The starting design was a 72-residue minibinder that laid three helices against HI_1235, an uncharacterized protein from Haemophilus influenzae.

Target sequence: NNQPQIKFTPLSISDEKGKVALDLNIALVPNPKFDLMHSGLYKQFKDFSINFDVNKETAISLLSKFVPENQKQDLVYRMDELIAEGEANGIIVNTDKTVTLTLALENNDLKLNGKPIPEEQLKVVLFILVMGGFGR

Starting binder: SPRGSRIAAAIAVLLMLIMLAILDETSNPKEKKELKEMARKLADVLVNPVGAEEKLRKTIQEFVQFLERRAQ

In silico complex, binder last:
Amino acid sequence: NNQPQIKFTPLSISDEKGKVALDLNIALVPNPKFDLMHSGLYKQFKDFSINFDVNKETAISLLSKFVPENQKQDLVYRMDELIAEGEANGIIVNTDKTVTLTLALENNDLKLNGKPIPEEQLKVVLFILVMGGFGR
Amino acid sequence: SPRGSRIAAAIAVLLMLIMLAILDETSNPKEKKELKEMARKLADVLVNPVGAEEKLRKTIQEFVQFLERRAQ
Repeated sequence: NNQPQIKFTPLSISDEKGKVALDLNIALVPNPKFDLMHSGLYKQFKDFSINFDVNKETAISLLSKFVPENQKQDLVYRMDELIAEGEANGIIVNTDKTVTLTLALENNDLKLNGKPIPEEQLKVVLFILVMGGFGR
Repeated sequence: SPRGSRIAAAIAVLLMLIMLAILDETSNPKEKKELKEMARKLADVLVNPVGAEEKLRKTIQEFVQFLERRAQ
């Protein structure tokens, strides 16, 4: 099958503090072409959606397990920084306990939390995913 | 670029959470080991901005290959 596809049914993991819920649907067109110099990288996706709803304490606890003890405080600072930046740039919805995001490519229109965004702002994200995930 | 590094860190967090959810569901010891190794690489991307974009790119390649093998 020459049409690679990454599809996750809703994934969740919980602890006593809360839940991390993720839903991912990424499908490529047949025979996709990923070229670092090609400006149409987003056109290589038949479907692209990312949804997550994440309890902040649960996420930090889970991620901390993979960080050396002397860097765990750095993790906390970095997470707070990313959350603040994401909220300030309208990328995430930040509440007292949770962070949520819905990113979907629908009818050639890229929507972040239900709002259209300029394609240029997401080209960096798609470029990194394409270069890392599909190696072209 | 500073914007690219911040985006790389955000993507690293997302991928780590996905890997941890898969890790929680799998009983295969080989898959558990591979997921843990990839998660540790992403933790480095998150806390260390030097070379973060390249490290993220390579780890995404590993993860996609992992998913392709698993889907067989």

All structures were modeled, so every effect on binding is a prediction, not a measurement.

Helix 1 ran along a hydrophobic surface that included target F8, V20, F52 and L63, while binder R6 formed a salt bridge with target E85. Helix 2 covered target F66 and L75, and helix 3 rested on target residues 128 to 133. Each variant below mutated the baseline, the best binder up to that point. Residues are the binder's unless marked as the target's.

With D to K at position 24, Q to R at position 61 and V to M at position 64 in the sequence, predicted affinity was slightly higher. K24 traded contact with target I13 for a hydrogen bond to the backbone of target S12, which lysine can donate and aspartate cannot. R61 kept a backbone hydrogen bond to target G132, and M64 only grazed target G133. No mutation could be credited alone, and all three entered the baseline.

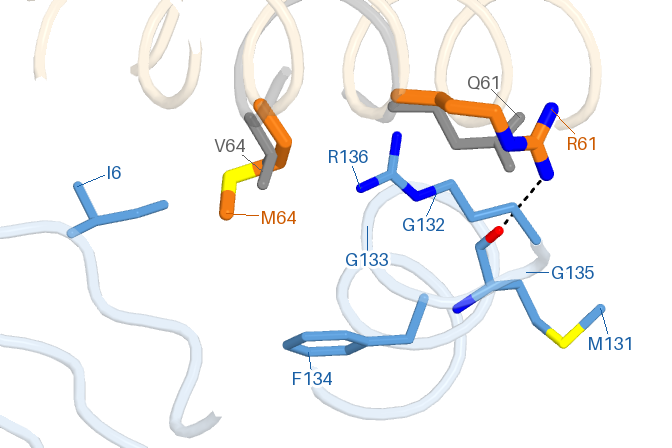
Q to R at position 61 and V to M at position 64 near target G132 and G133, with old side chains gray, new ones orange and target residues blue. Each close-up shows one of several predicted models, with close polar atoms joined by dashes; some don't hold up in repeat predictions, and the text doesn't count them.

Carrying R to S at position 6, L to F at position 17 and K to D at position 24, the modeled complex appeared about as stable as the baseline. F17 reached beyond target L63 to V20, F52 and A59, but the salt bridge to target E85 became a hydrogen bond, and D24 had no lasting partner. Packing gains may have offset polar losses. The baseline stood.

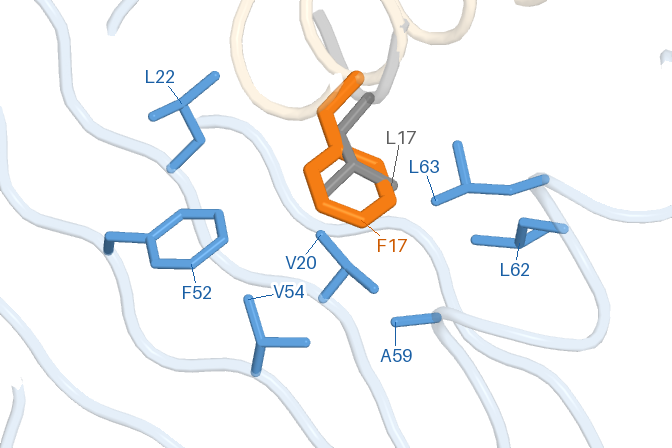
L to F at position 17 among target V20, F52, A59 and L63.

Under A to L at position 39, the interface was predicted to become slightly stronger. Both side chains leaned from helix 2 onto target F66, and the larger leucine probably covered the aromatic ring better. L39 was carried forward.

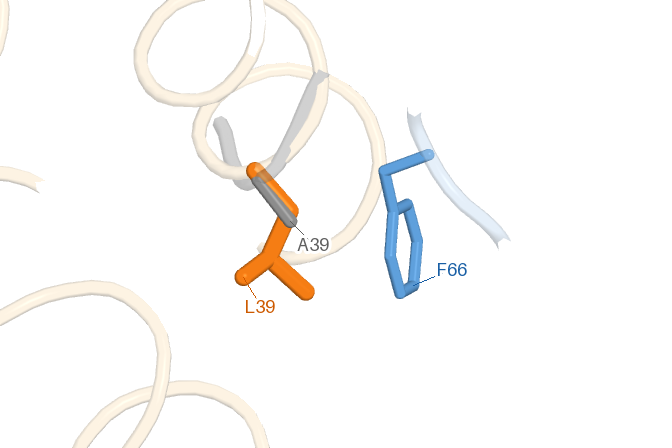
A to L at position 39 beside target F66.

The variant with V to M at position 13, I to T at position 22 and L to I at position 67 was computed to be affinity-reducing. M13 added target L82 to its contacts, but T22 let go of target F8 and I67 of target I6. Losing these nonpolar contacts may have outweighed the gain, and the variant was dropped.

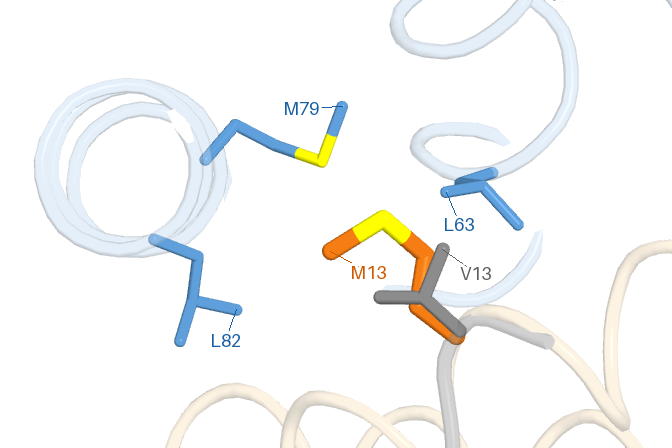
V to M at position 13 with target L63, M79 and L82.

The binder with R to K at position 3, M to Y at position 16 and L to V at position 39 was expected to bind far less avidly than the baseline, and was discarded. M16 and L39 had both met target F66, where a rigid tyrosine might crowd the fit, but no reliable bound arrangement emerged to show the cause.

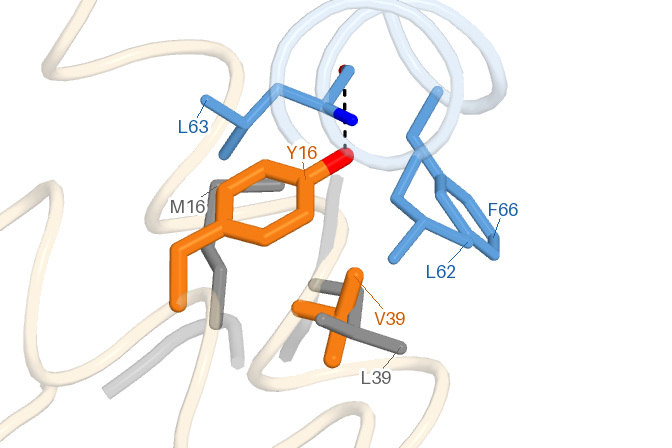
M to Y at position 16 and L to V at position 39 near target L63 and F66.

Once S to A at position 5, V to I at position 13 and L to F at position 17 were in place, predicted affinity was essentially unchanged. A5 bonded to target R78 through its backbone, and binder I13 kept valine's partners. F17 added target A59 and L63, while L14 lost target F52, suggesting that packing was merely redistributed. None was kept.

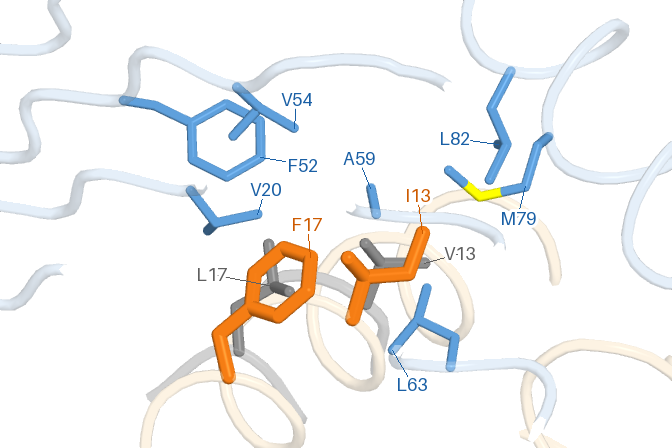
L to F at position 17 and V to I at position 13 with target V20, F52, L63 and M79.

With V to I at position 47, the complex appeared as stable as the baseline in the model. This helix 2 residue exchanged target D74 for Q71 while holding target V67 and L75, and the binder shifted. The extra carbon brought no evident benefit, so valine stayed.

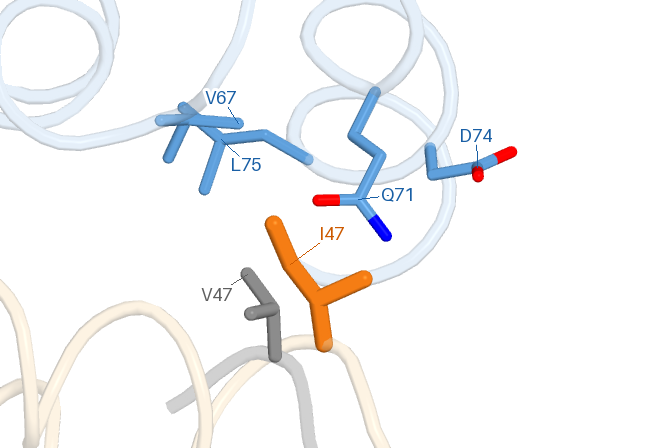
V to I at position 47 among target V67, Q71, D74 and L75.

Under M to L at position 64, the computed interface became neither stronger nor weaker. Leucine kept target G133 but no longer reached target I6 or F134. New contacts from E68 to target N1 and Q3 may have compensated. The baseline retained methionine.

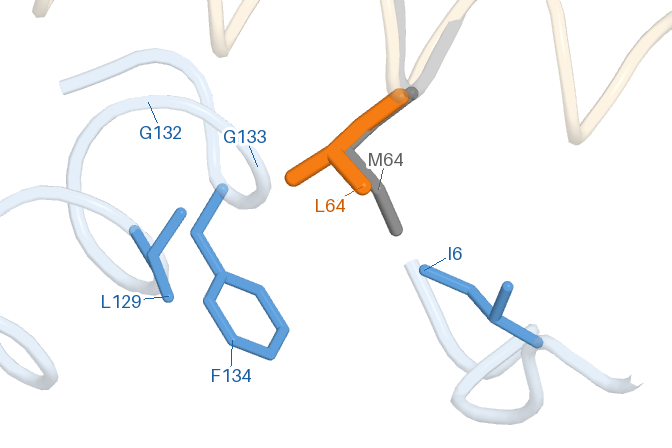
M to L at position 64 near target I6, G133 and F134.

The combination of L to F at position 14, L to A at position 39 and M to V at position 64 was predicted to be affinity-neutral. F14 spread from target F52 onto target L24 and I50, whereas A39 offered target F66 a smaller surface and V64 disengaged. These effects may have cancelled, and none of the mutations was adopted.

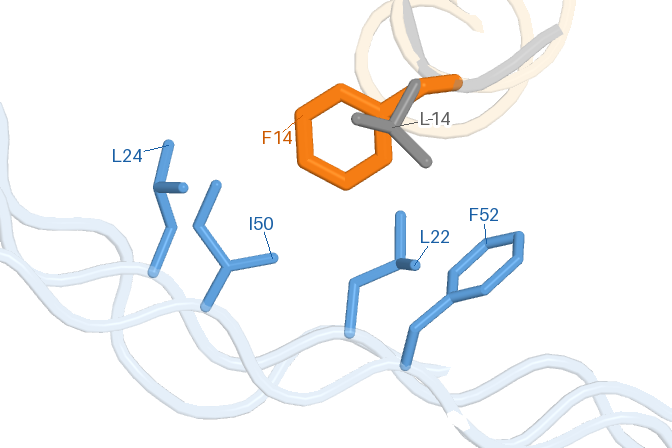
L to F at position 14 against target L24, I50 and F52.

With L to F at position 39, L to I at position 46 and R to M at position 57, the binder was expected to hold the target far less avidly. The original residues had touched target F66, target L75 and R78, and target I128 and M131, respectively. The variant could not be placed with confidence, leaving the cause unresolved, and was set aside.

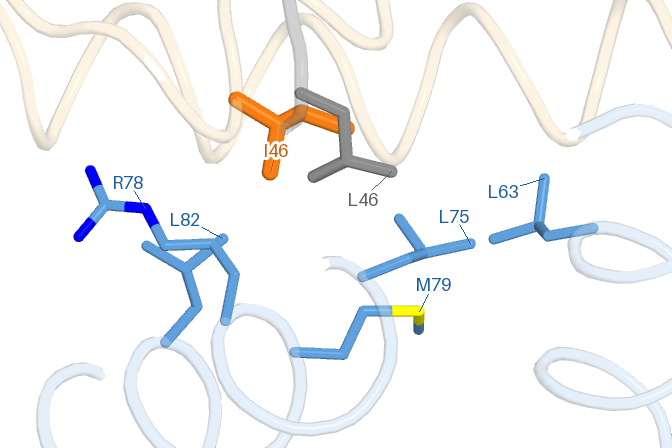
L to I at position 46 near target L75, R78 and M79.

Once L to T at position 67 was introduced, computed affinity stayed about level. The small polar threonine lost target I6, and the binder shifted so that helix 1 met target M131 and G132. The leucine contact therefore seemed dispensable, although the baseline was left as it was.

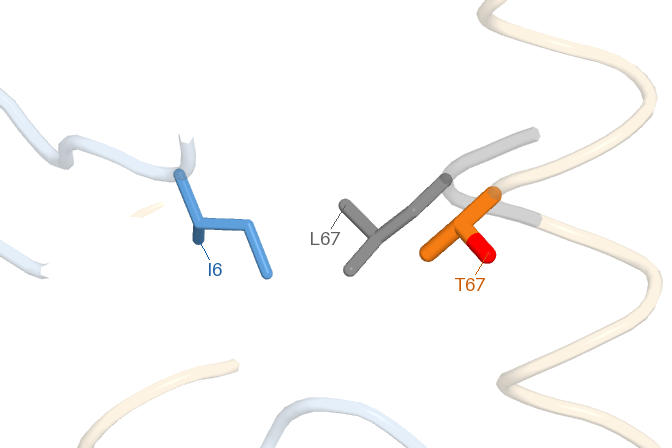
L to T at position 67 beside target I6.

Carrying A to F at position 8, A to I at position 43 and R to N at position 61, the complex was predicted to be far less stable. The alanines had sat by target I128 and F66, and R61 had hydrogen-bonded to target G132 and G135. Bulk in tight spaces was a plausible cause, though no dependable structure was available to check. The variant was rejected.

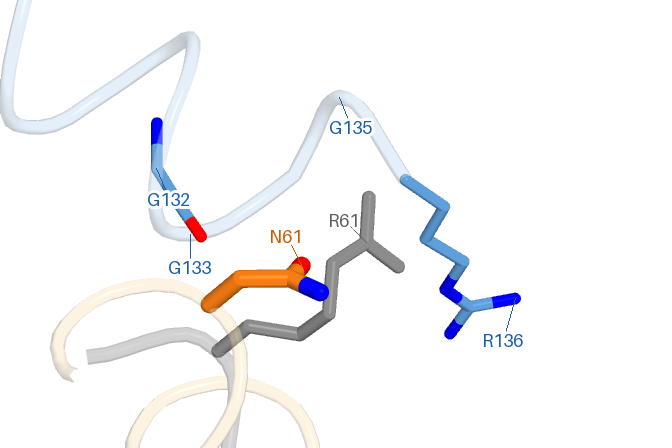
R to N at position 61 near target G132 and G135.

Under L to I at position 14, L to V at position 46 and I to K at position 60, the modeled interface became stronger. I14 still met target F52. V46 kept its backbone hydrogen bond to target R78 but shed leucine's packing, and K60 merely brushed the patch around target I128 where isoleucine had rested. The binder shifted, and these thinner contacts did not explain the improvement. All three mutations joined the baseline.

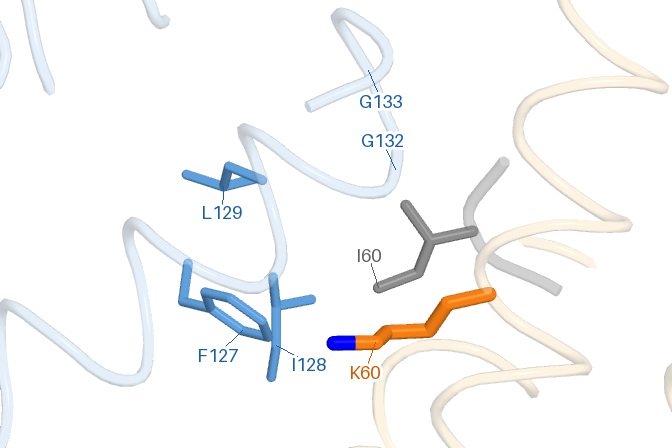
I to K at position 60 near target F127, I128 and G132.

Predictions classed L to I at position 20, N to D at position 28 and K to I at position 60 as jointly affinity-neutral. I20 added target I13, I60 regained its hydrophobic patch, and loop position 28 stayed clear of the target. Meanwhile K24 lost its hydrogen bond, and K36 and R40 left target F66, perhaps evening the balance. The baseline held.

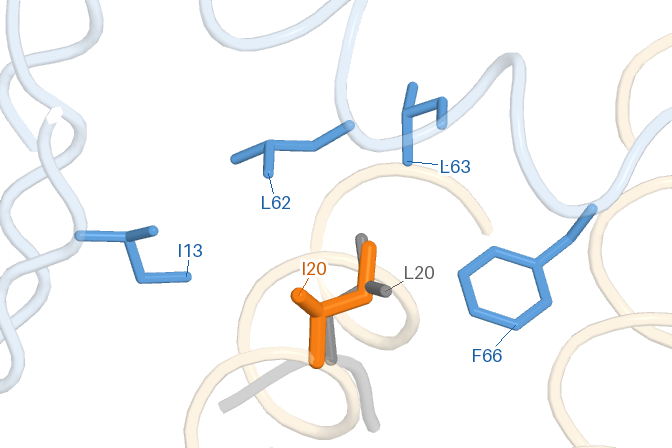
L to I at position 20 with target I13, L62 and F66.

The binder with S to A at position 5, K to E at position 36 and M to S at position 64 was expected to bind about as avidly as the baseline. Position 5 still skimmed target R78, and S64 replaced packing on target G132 with a hydrogen bond to the backbone of target R136. E36 touched target F66 as lysine had, suggesting that this contact relied on side-chain carbons more than charge. Nothing was carried forward.

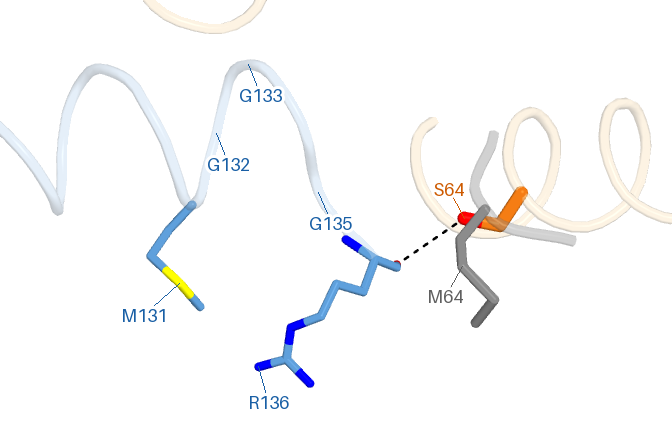
M to S at position 64 near target G132 and R136.

With V to Y at position 13 in the sequence, predicted affinity was far lower. Tyrosine still touched target L63 and M79, but the binder moved, separating A9 from target L82, M16 from target F66 and L17 from target V20. The ring was probably too large for this site and pried its neighbors away. It was not kept.

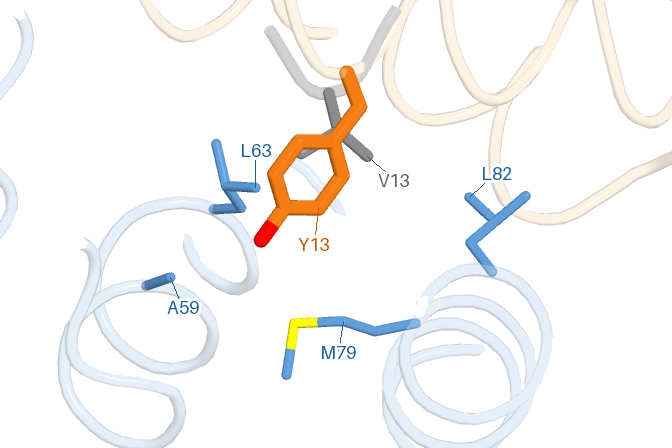
V to Y at position 13 among target L63, M79 and L82.

Carrying V to I at position 13, L to I at position 20 and A to G at position 43, the modeled complex appeared slightly more stable than the baseline. Binder I13 held target L63 but lost target M79, I20 added target I13, and G43 barely reached target F66 and V67. L17 also gained target L63. Both isoleucines had appeared in neutral variants, so the benefit may have depended on the combination. All three were retained.

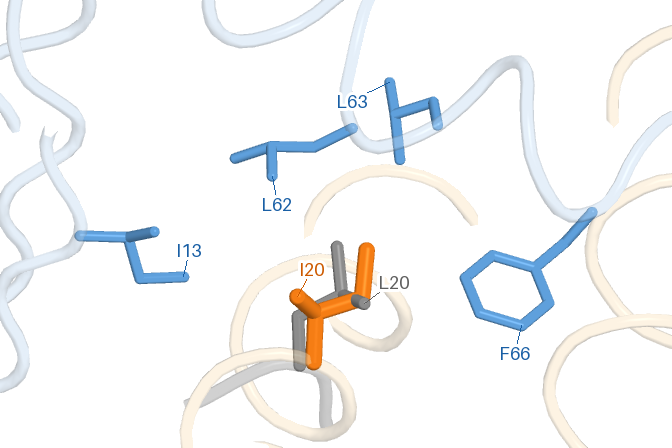
L to I at position 20 beside target I13, L62 and F66.

That variant was the best overall. It was predicted to bind far better than the starting design, with moderate confidence in its modeled interface.

Final binder: SPRGSRIAAAIAIILMLIMIAILKETSNPKEKKELKEMLRKLGDVVVNPVGAEEKLRKTKREFMQFLERRAQ

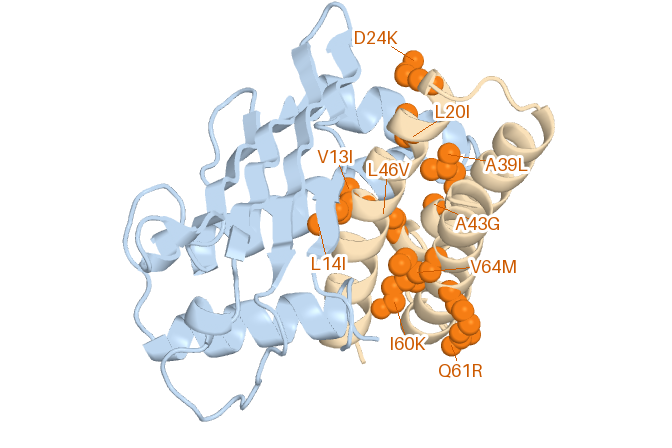
The whole final complex, with the target pale blue, the binder pale orange and side chains that differ from the start as orange spheres.

The predictions favored an interface carried by helices 1 and 2. On helix 1, medium-sized nonpolar residues at positions 13, 16, 17, 18 and 20 covered the surface around target F8, I13, V20 and L63, while R3 and R6 paired with target E85. On helix 2, leucine at position 39 suited target F66, the only gain traced to a single mutation, and valines at positions 46 and 47 met target R78 and L75. Helix 3 tolerated polar residues and made no steady contact in the final model.

The predictions did not favor adding aromatic bulk. Variants with phenylalanine at position 14 or 17 gained contacts without improving, and tyrosine at position 13 was strongly disfavored. Rings at positions 8, 16 and 39 and isoleucine at position 43 also warranted caution, although each appeared only alongside other mutations.